# Antibody Fv variants against an Actinomycetes helix-turn-helix protein

The target was a helix-turn-helix domain-containing protein from Actinomycetes.

Target sequence: MVTTTSDGQKPSRAQDQVWTIDAVRDLGITTDIETAGAILGIGRTKAYALAKTNDFPVRLLRVGRRYLVPVHAILKLLGVE

Starting Fv, numbered sequentially along each chain: VH: EVQLVESGGGLVQPGGSLRLSCAASGFTIEDKAINWVRQAPGKGLEWVSWIFPLIDKIYYADSVKGRFTISRDNAKNSLSLQMNSLRDEDTAVYYCARLGPNPGDESGYVWGQGTTVTVSS VL: DIQMTQSPSSVSASVGDRVTITCRASQGIDNALAWYQQKPGKAPKFLIYAASNLESGVPSRFSGSGSGTDFTLTISSLQPEDFATYYCLQQYDPPYTFGGGTKVEIK

Computed backbone of the complex, before any changes:
Amino acid sequence: MVTTTSDGQKPSRAQDQVWTIDAVRDLGITTDIETAGAILGIGRTKAYALAKTNDFPVRLLRVGRRYLVPVHAILKLLGVE
Amino acid sequence: EVQLVESGGGLVQPGGSLRLSCAASGFTIEDKAINWVRQAPGKGLEWVSWIFPLIDKIYYADSVKGRFTISRDNAKNSLSLQMNSLRDEDTAVYYCARLGPNPGDESGYVWGQGTTVTVSS
Amino acid sequence: DIQMTQSPSSVSASVGDRVTITCRASQGIDNALAWYQQKPGKAPKFLIYAASNLESGVPSRFSGSGSGTDFTLTISSLQPEDFATYYCLQQYDPPYTFGGGTKVEIK
């Protein structure tokens, strides 16, 4: 019997997760800026700063005050598509 | 003021090499996407390469893969384009440019004035 | 790679004319399309981002439209300073690609 414990803790944030190509594909059509940053090795604070200055390395969709990141564009940047 | 300035262009024989530089001022190049774009005499714009230094991601156009190498010098806030095995069709004005993948609230779109490379016998 | 087909390759027009330039992408690129203006001997000048948004300082006679695969740049009343070559650029996926250009010439 194995449950979520402190030593087997499931990642609670995108920055703590180990990202595989399949995990990225499972995100759906879009993801948020923090998750996109984590996948690319860019910390949350830096990722938001880059988005605000139009410097994020993957194209963004702006919906109100939110940034959405097309998962396909992340996969393309990673060289898998 | 945000600027990019290219240098290192010149006359070179086919098969030769040149190293172009792109110096940035008014912003830190490490966390910006920088492109090389070229334009042959009387022709249109052709994208050559793209680098995002923070994550060491680089793309090359197929026409230059294996011959051109983009690199960075964060201490000098600059990029270099090493061009080897040059051909007549590489003759062009070479620009470095901060294009950005997304238009946003603020934009630092900037092109250098270009540096001319002539590949001729 | 995404191909950008720009037409016409040139247009001869008079001051005051309405000029329309088109770009077609080989696949859907949403609105990830920019327009640039270039005069001889100069670096390109940025005009329009995200297909339809004018960059600051660009005259309102310029407009862009389209999404998906078909895009249009329109100059509603051509001025003497608008004689130049115009390029579209897709920024949907690397390698980024320019259209072939449209030279707008004085008639």

All structures and effects on binding described here were computed, and none was measured in an experiment.

## Heavy CDR2 and its surroundings

The first variant changed heavy lysine 57 to phenylalanine in the starting design, which served as the reference. The lysine had rested against target Leu77 and hydrogen-bonded to its backbone. Predicted affinity was far lower, and the complex could not be modeled with confidence. Phenylalanine can touch a leucine but has no side-chain hydrogen-bond donor, so this position probably needed a flexible residue with a polar tip.

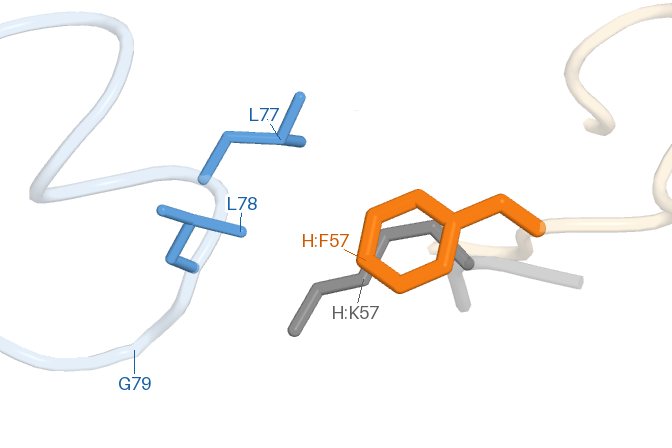
Heavy lysine 57 to phenylalanine beside target Leu77, Leu78 and Gly79, with the old side chain gray, the new one orange and the target residues blue. The close-ups each come from a single predicted structure, whose polar contacts are dashed; the text counts only contacts that most of the models share.

Next, heavy leucine 54 to tryptophan was paired with light aspartate 93 to glutamate. The leucine had only grazed target Ile42 and Lys46, while the aspartate had formed a salt bridge with target Arg59 and lain against Lys76. The pair ranked far worse than the reference and gave no reliable binding geometry. The bulky indole may have crowded the interface, or the longer acid may have misplaced its charge, but the two effects could not be separated.

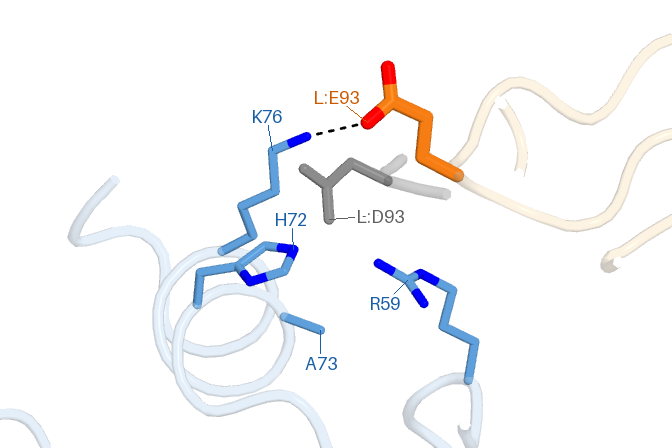
Light aspartate 93 to glutamate, with target Arg59, His72, Ala73 and Lys76.

Heavy leucine 54 to glutamine altered that same marginal contact with target Ile42 and Lys46, this time alone. The variant was inferior by the score, and its placement on the target was uncertain. A nonpolar side chain may have suited the neighborhood of target Ile42 better than an amide, although such faint contacts did not fully explain the loss.

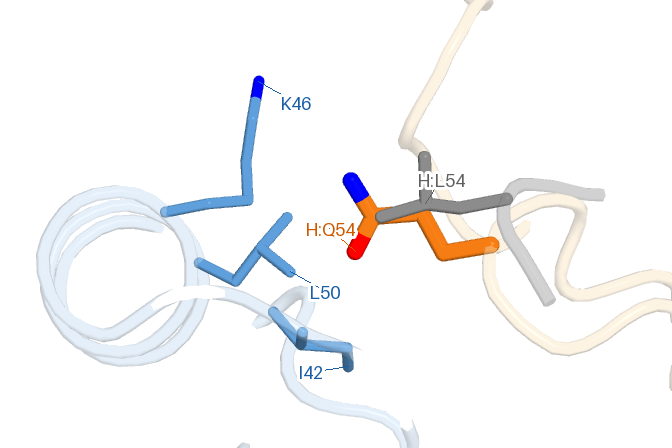
Heavy leucine 54 to glutamine near target Ile42, Lys46 and Leu50.

## The target loop around Pro57 and the nearby helices

Heavy proline 101 to leucine replaced a CDR3 residue that had lain along target Phe56, Pro57, Val58 and Arg59. Predicted affinity was essentially unchanged, and the proline was kept. Of those four partners, the leucine retained only Arg59. Either the broader contact contributed little, or the larger side chain made up for it against the arginine.

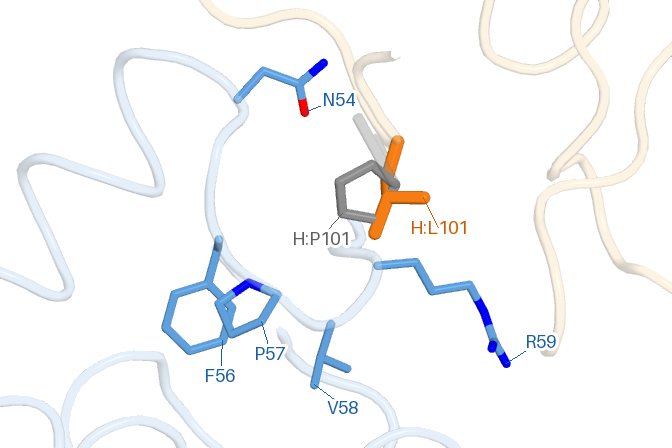
Heavy proline 101 to leucine beside target Asn54 and the stretch from Phe56 to Arg59.

Another variant combined heavy aspartate 31 to tryptophan with heavy tyrosine 59 to glutamate. In CDR1, the aspartate had made a salt bridge to target Lys46 and touched Leu50. In CDR2, the tyrosine had leaned on target Leu77 and hydrogen-bonded to the backbone of Lys76 and Leu77. The combination was computed to be highly unfavorable, and no trustworthy model of the complex emerged. One mutation removed a charge partner and the other exchanged an aromatic hydrogen-bond donor for an acid, so either could have been responsible.

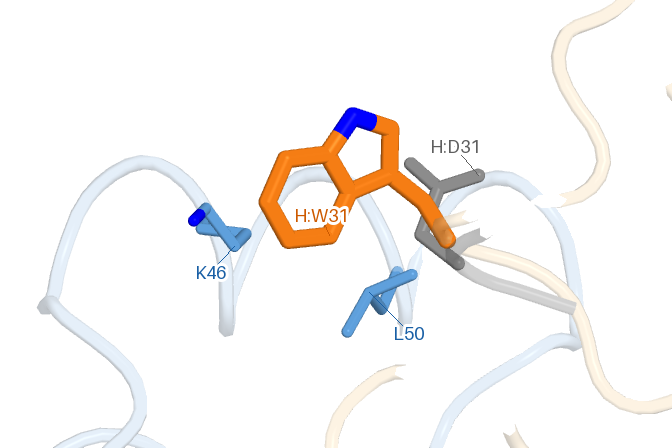
Heavy aspartate 31 to tryptophan, with target Lys46 and Leu50.

Heavy tryptophan 50 to methionine changed a CDR2 residue that had pressed against target Pro57 and Leu77. The mutation was predicted to diminish binding greatly, and it left the bound arrangement unresolved. Since methionine is also hydrophobic, the result suggested that spanning these two target residues took the broad, rigid face of the indole.

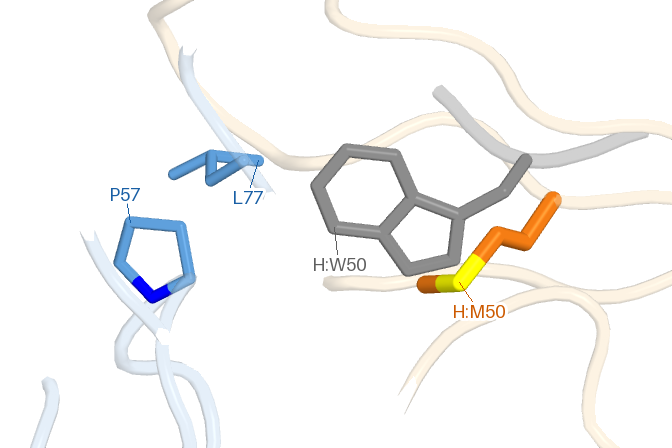
Heavy tryptophan 50 to methionine next to target Pro57 and Leu77.

Heavy isoleucine 55 to valine was then tried with light tyrosine 92 to aspartate. The isoleucine, in CDR2, had sat against target Leu40 and Ile42. The tyrosine, in CDR3, had contacted target Arg59 and His72, hydrogen-bonding to the arginine through both backbone and side chain. This variant was far inferior by the score and could not be placed reliably. A shorter reach toward the hydrophobic pair and the loss of an aromatic ring were both plausible causes.

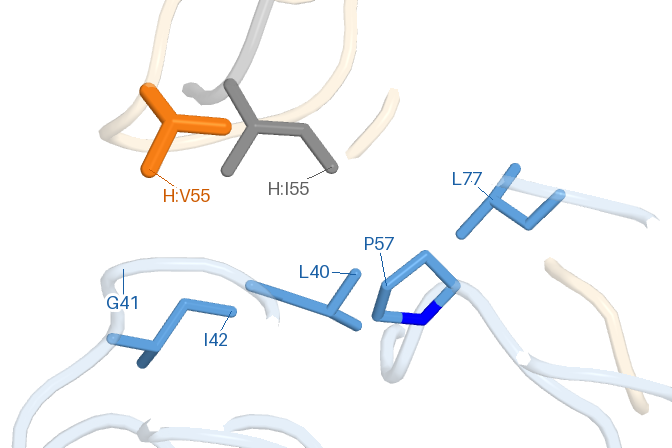
Heavy isoleucine 55 to valine among target Leu40, Gly41, Ile42, Pro57 and Leu77.

At the base of CDR3, heavy arginine 98 to histidine replaced the salt-bridge partner of target Asp55. The variant ranked far worse, with no dependable structure to inspect. Histidine is shorter than arginine and mostly uncharged at neutral pH, so it probably could not maintain the ion pair.

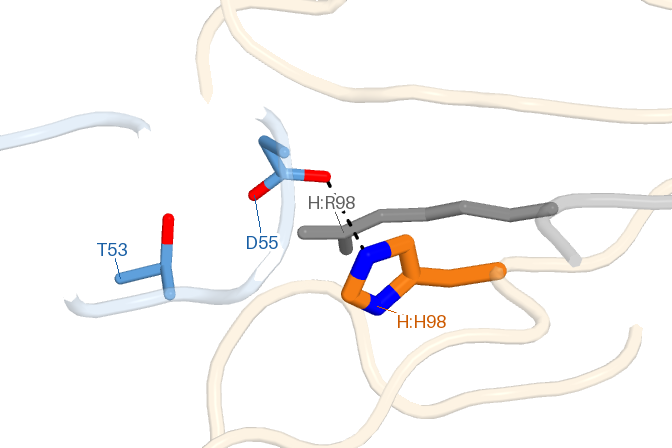
Heavy arginine 98 to histidine, with target Thr53 and Asp55.

## Light CDR3

Light tyrosine 92 to phenylalanine removed just the hydroxyl from the residue that had touched target Arg59 and His72. It ranked about level with the reference, which remained the starting design. The phenylalanine still lay against Arg59 and kept the backbone hydrogen bond to it, but lost the side-chain hydrogen bond and the His72 contact. The hydroxyl therefore seemed dispensable. The ring may have mattered more, which would also fit the earlier paired variant with aspartate here.

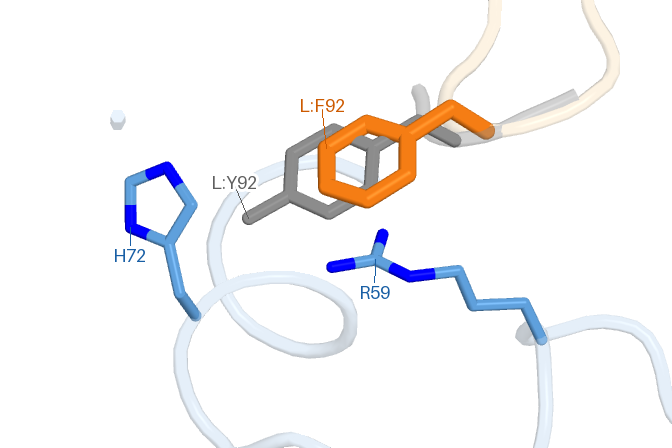
Light tyrosine 92 to phenylalanine beside target Arg59 and His72.

Two residues along, light proline 94 to leucine changed a side chain that had only brushed target Lys76. Predicted affinity was far higher, and this variant became the reference. The leucine made equally faint contact with Lys76. Elsewhere, the model lost the hydrogen bond from heavy Lys57 to the backbone of target Leu77, along with those from heavy Tyr109 and the backbone of heavy Asn102 to target Asn54. These contacts did not explain the gain. Proline restricts the backbone, so replacing it may have let the loop settle more comfortably.

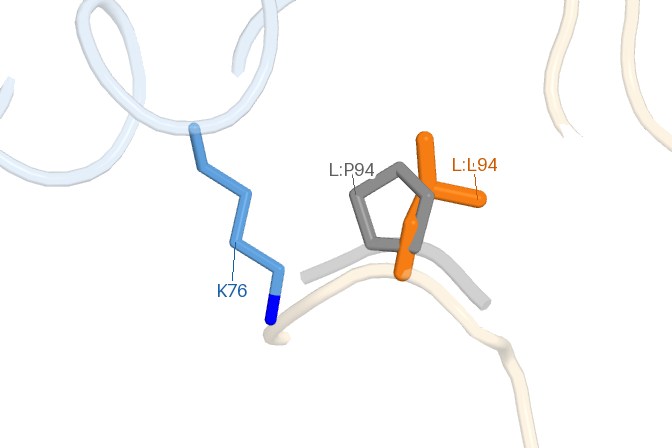
Light proline 94 to leucine near target Lys76.

## Heavy CDR2 and CDR3

With light Leu94 in place, heavy phenylalanine 52 to valine was combined with heavy asparagine 102 to leucine. The phenylalanine, in CDR2, had rested on target Pro57. The asparagine, in CDR3, had touched target Asn54, Arg59 and Leu60 while hydrogen-bonding to the backbone of Phe56, Val58 and Leu60. Together the mutations were predicted to diminish binding sharply, and the modeled complex was unreliable. An amide can both donate and accept hydrogen bonds along an exposed backbone, whereas leucine's side chain can do neither. That loss may have contributed, but so may the removal of the ring.

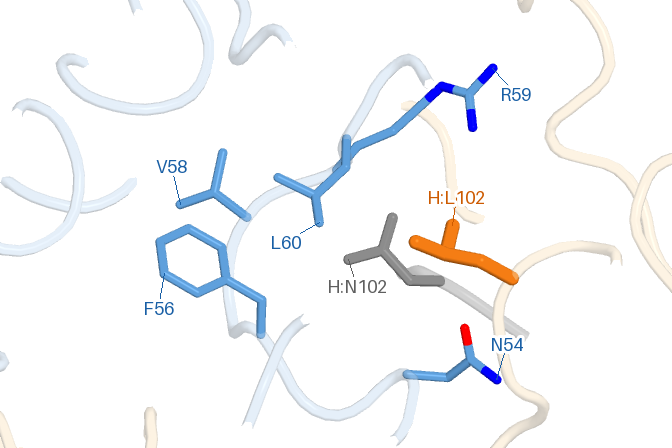
Heavy asparagine 102 to leucine, overlaid on the earlier design's pose, with target Asn54, Phe56, Val58, Arg59 and Leu60.

Heavy phenylalanine 52 to isoleucine changed only the residue resting on target Pro57. It was computed to be strongly unfavorable, and no convincing binding mode was found. Aromatic faces stack well against proline rings, and a branched aliphatic side chain probably could not reproduce that fit. The same reasoning would apply to valine in the preceding variant.

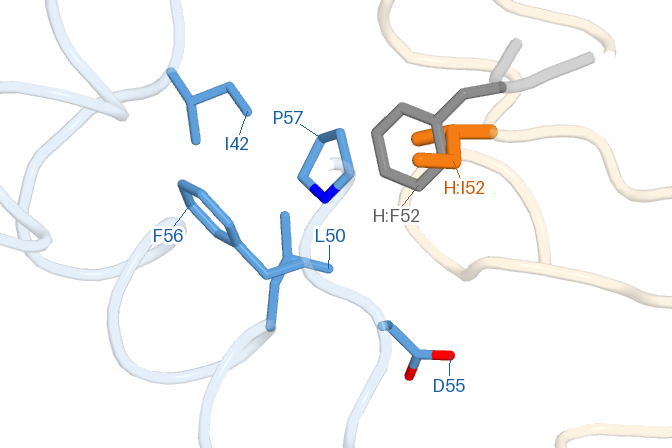
Heavy phenylalanine 52 to isoleucine, with target Ile42, Leu50, Asp55, Phe56 and Pro57.

Within CDR3, heavy aspartate 105 to proline was paired with heavy tyrosine 109 to lysine. The aspartate had formed a salt bridge with target Arg62 in the starting design, but in the reference it merely skimmed target Asn54. The tyrosine no longer had a consistent target contact. The pair was superior by the score and was carried forward as the reference.

Heavy Pro105 also just skimmed target Asn54, and heavy Lys109 found no stable partner on the target. Elsewhere, heavy Lys57 gained contact with target Leu78 and a hydrogen bond to its backbone, while heavy Trp50 lost contact with target Pro57 and heavy Leu54 with target Lys46. The benefit was probably indirect, perhaps through the shape or charge of CDR3, and could not be assigned to either mutation alone.

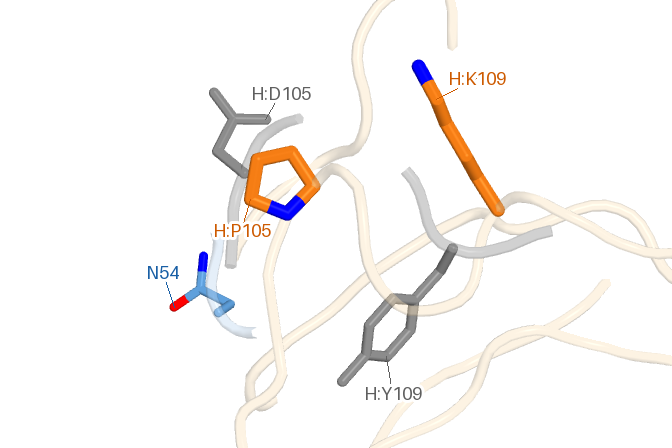
Heavy aspartate 105 to proline and heavy tyrosine 109 to lysine, with target Asn54.

The next variant joined heavy isoleucine 55 to lysine with heavy asparagine 102 to histidine. The isoleucine had covered target Leu40 and Ile42, and the asparagine had bonded to the backbone of target Phe56, Val58 and Leu60. Predicted affinity was far lower than that of the reference.

The lysine left the hydrophobic pair to touch target Gly41 and hydrogen-bond to its backbone. The histidine stayed against target Asn54, Arg59 and Leu60 but made none of the asparagine's backbone bonds, and heavy Lys57 lost its hold on target Leu78. Contacts regained by heavy Trp50, heavy Leu54 and light Tyr92 did not compensate. Lost hydrophobic packing and lost backbone pairing were both likely costs, in unknown proportions.

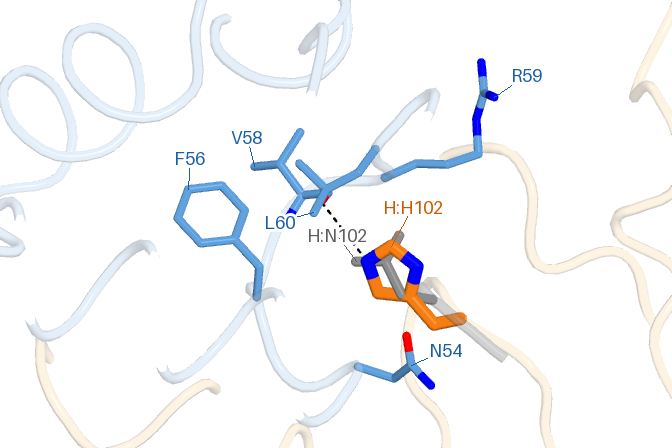
Heavy asparagine 102 to histidine beside target Asn54, Phe56, Val58, Arg59 and Leu60.

Heavy glycine 100 to serine added a small polar side chain at a CDR3 position that had made no lasting target contact. The mutation was computed to be roughly neutral and was not kept. The serine hydrogen-bonded to the backbone of target Asn54, and the backbone of heavy Pro101 bonded to target Arg59. Heavy Asp31 and Trp50 gained packing against target Lys46 and Pro57, respectively, while light Asp30 lost its salt bridge to target Arg59. The gains may have been offset by that loss or by the cost of stripping water from polar groups.

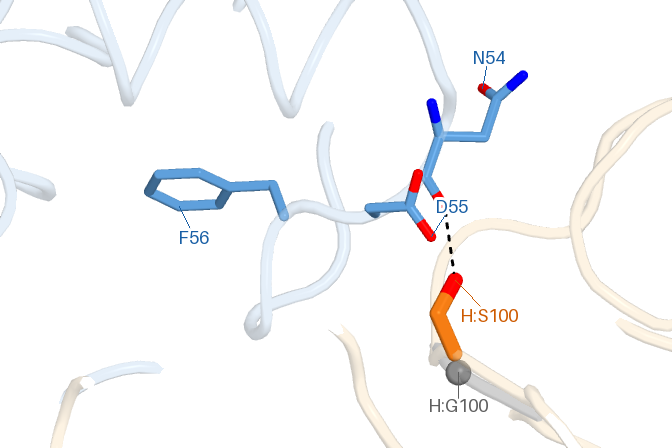
Heavy glycine 100 to serine near target Asn54, Asp55 and Phe56.

## The whole interface

The best design overall carried light proline 94 to leucine, heavy aspartate 105 to proline and heavy tyrosine 109 to lysine. It ranked far better than the starting design, and its interface was modeled with confidence.

Final Fv: VH: EVQLVESGGGLVQPGGSLRLSCAASGFTIEDKAINWVRQAPGKGLEWVSWIFPLIDKIYYADSVKGRFTISRDNAKNSLSLQMNSLRDEDTAVYYCARLGPNPGPESGKVWGQGTTVTVSS VL: DIQMTQSPSSVSASVGDRVTITCRASQGIDNALAWYQQKPGKAPKFLIYAASNLESGVPSRFSGSGSGTDFTLTISSLQPEDFATYYCLQQYDLPYTFGGGTKVEIK

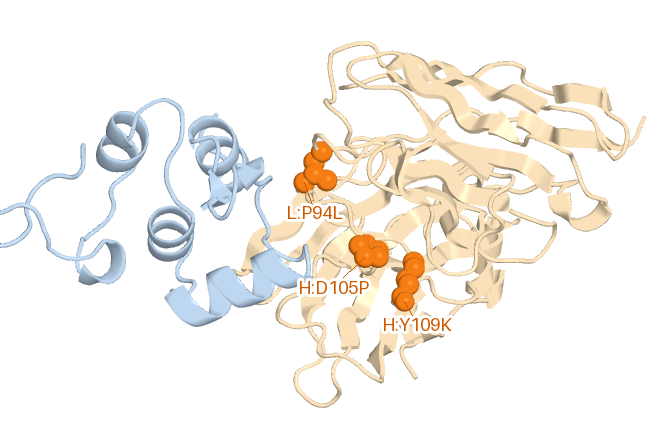
The whole final complex, with the target pale blue, the binder pale orange and the side chains that differ from the start as orange spheres.

Against this target, the predictions favored aromatic side chains at heavy 50 and 52, facing target Leu77 and Pro57. They also favored long basic ones at heavy 57 and 98, reaching the backbone around target Leu77 and Leu78 and the carboxylate of target Asp55. A single substitution at any of these four positions was very costly.

Paired mutations gave less direct support for heavy Asn102 as an amide along the target loop backbone, heavy Ile55 as a hydrophobic cover for target Leu40 and Ile42, and heavy Tyr59 as a donor to the backbone of target Lys76 and Leu77. The same caution applied to the short acids at heavy 31 and light 93, which ended up paired with target Lys46 and Lys76.

At the margins, the predictions preferred leucine to proline at light 94 and favored heavy Pro105 together with Lys109, although these residues hardly met the target. They tolerated heavy Ser100, heavy Leu101 and light Phe92. They argued against trading the central aromatics for aliphatic residues, placing glutamine at heavy 54, or giving up the side chains that bonded to the target's backbone, and added contacts alone did not guarantee higher predicted affinity.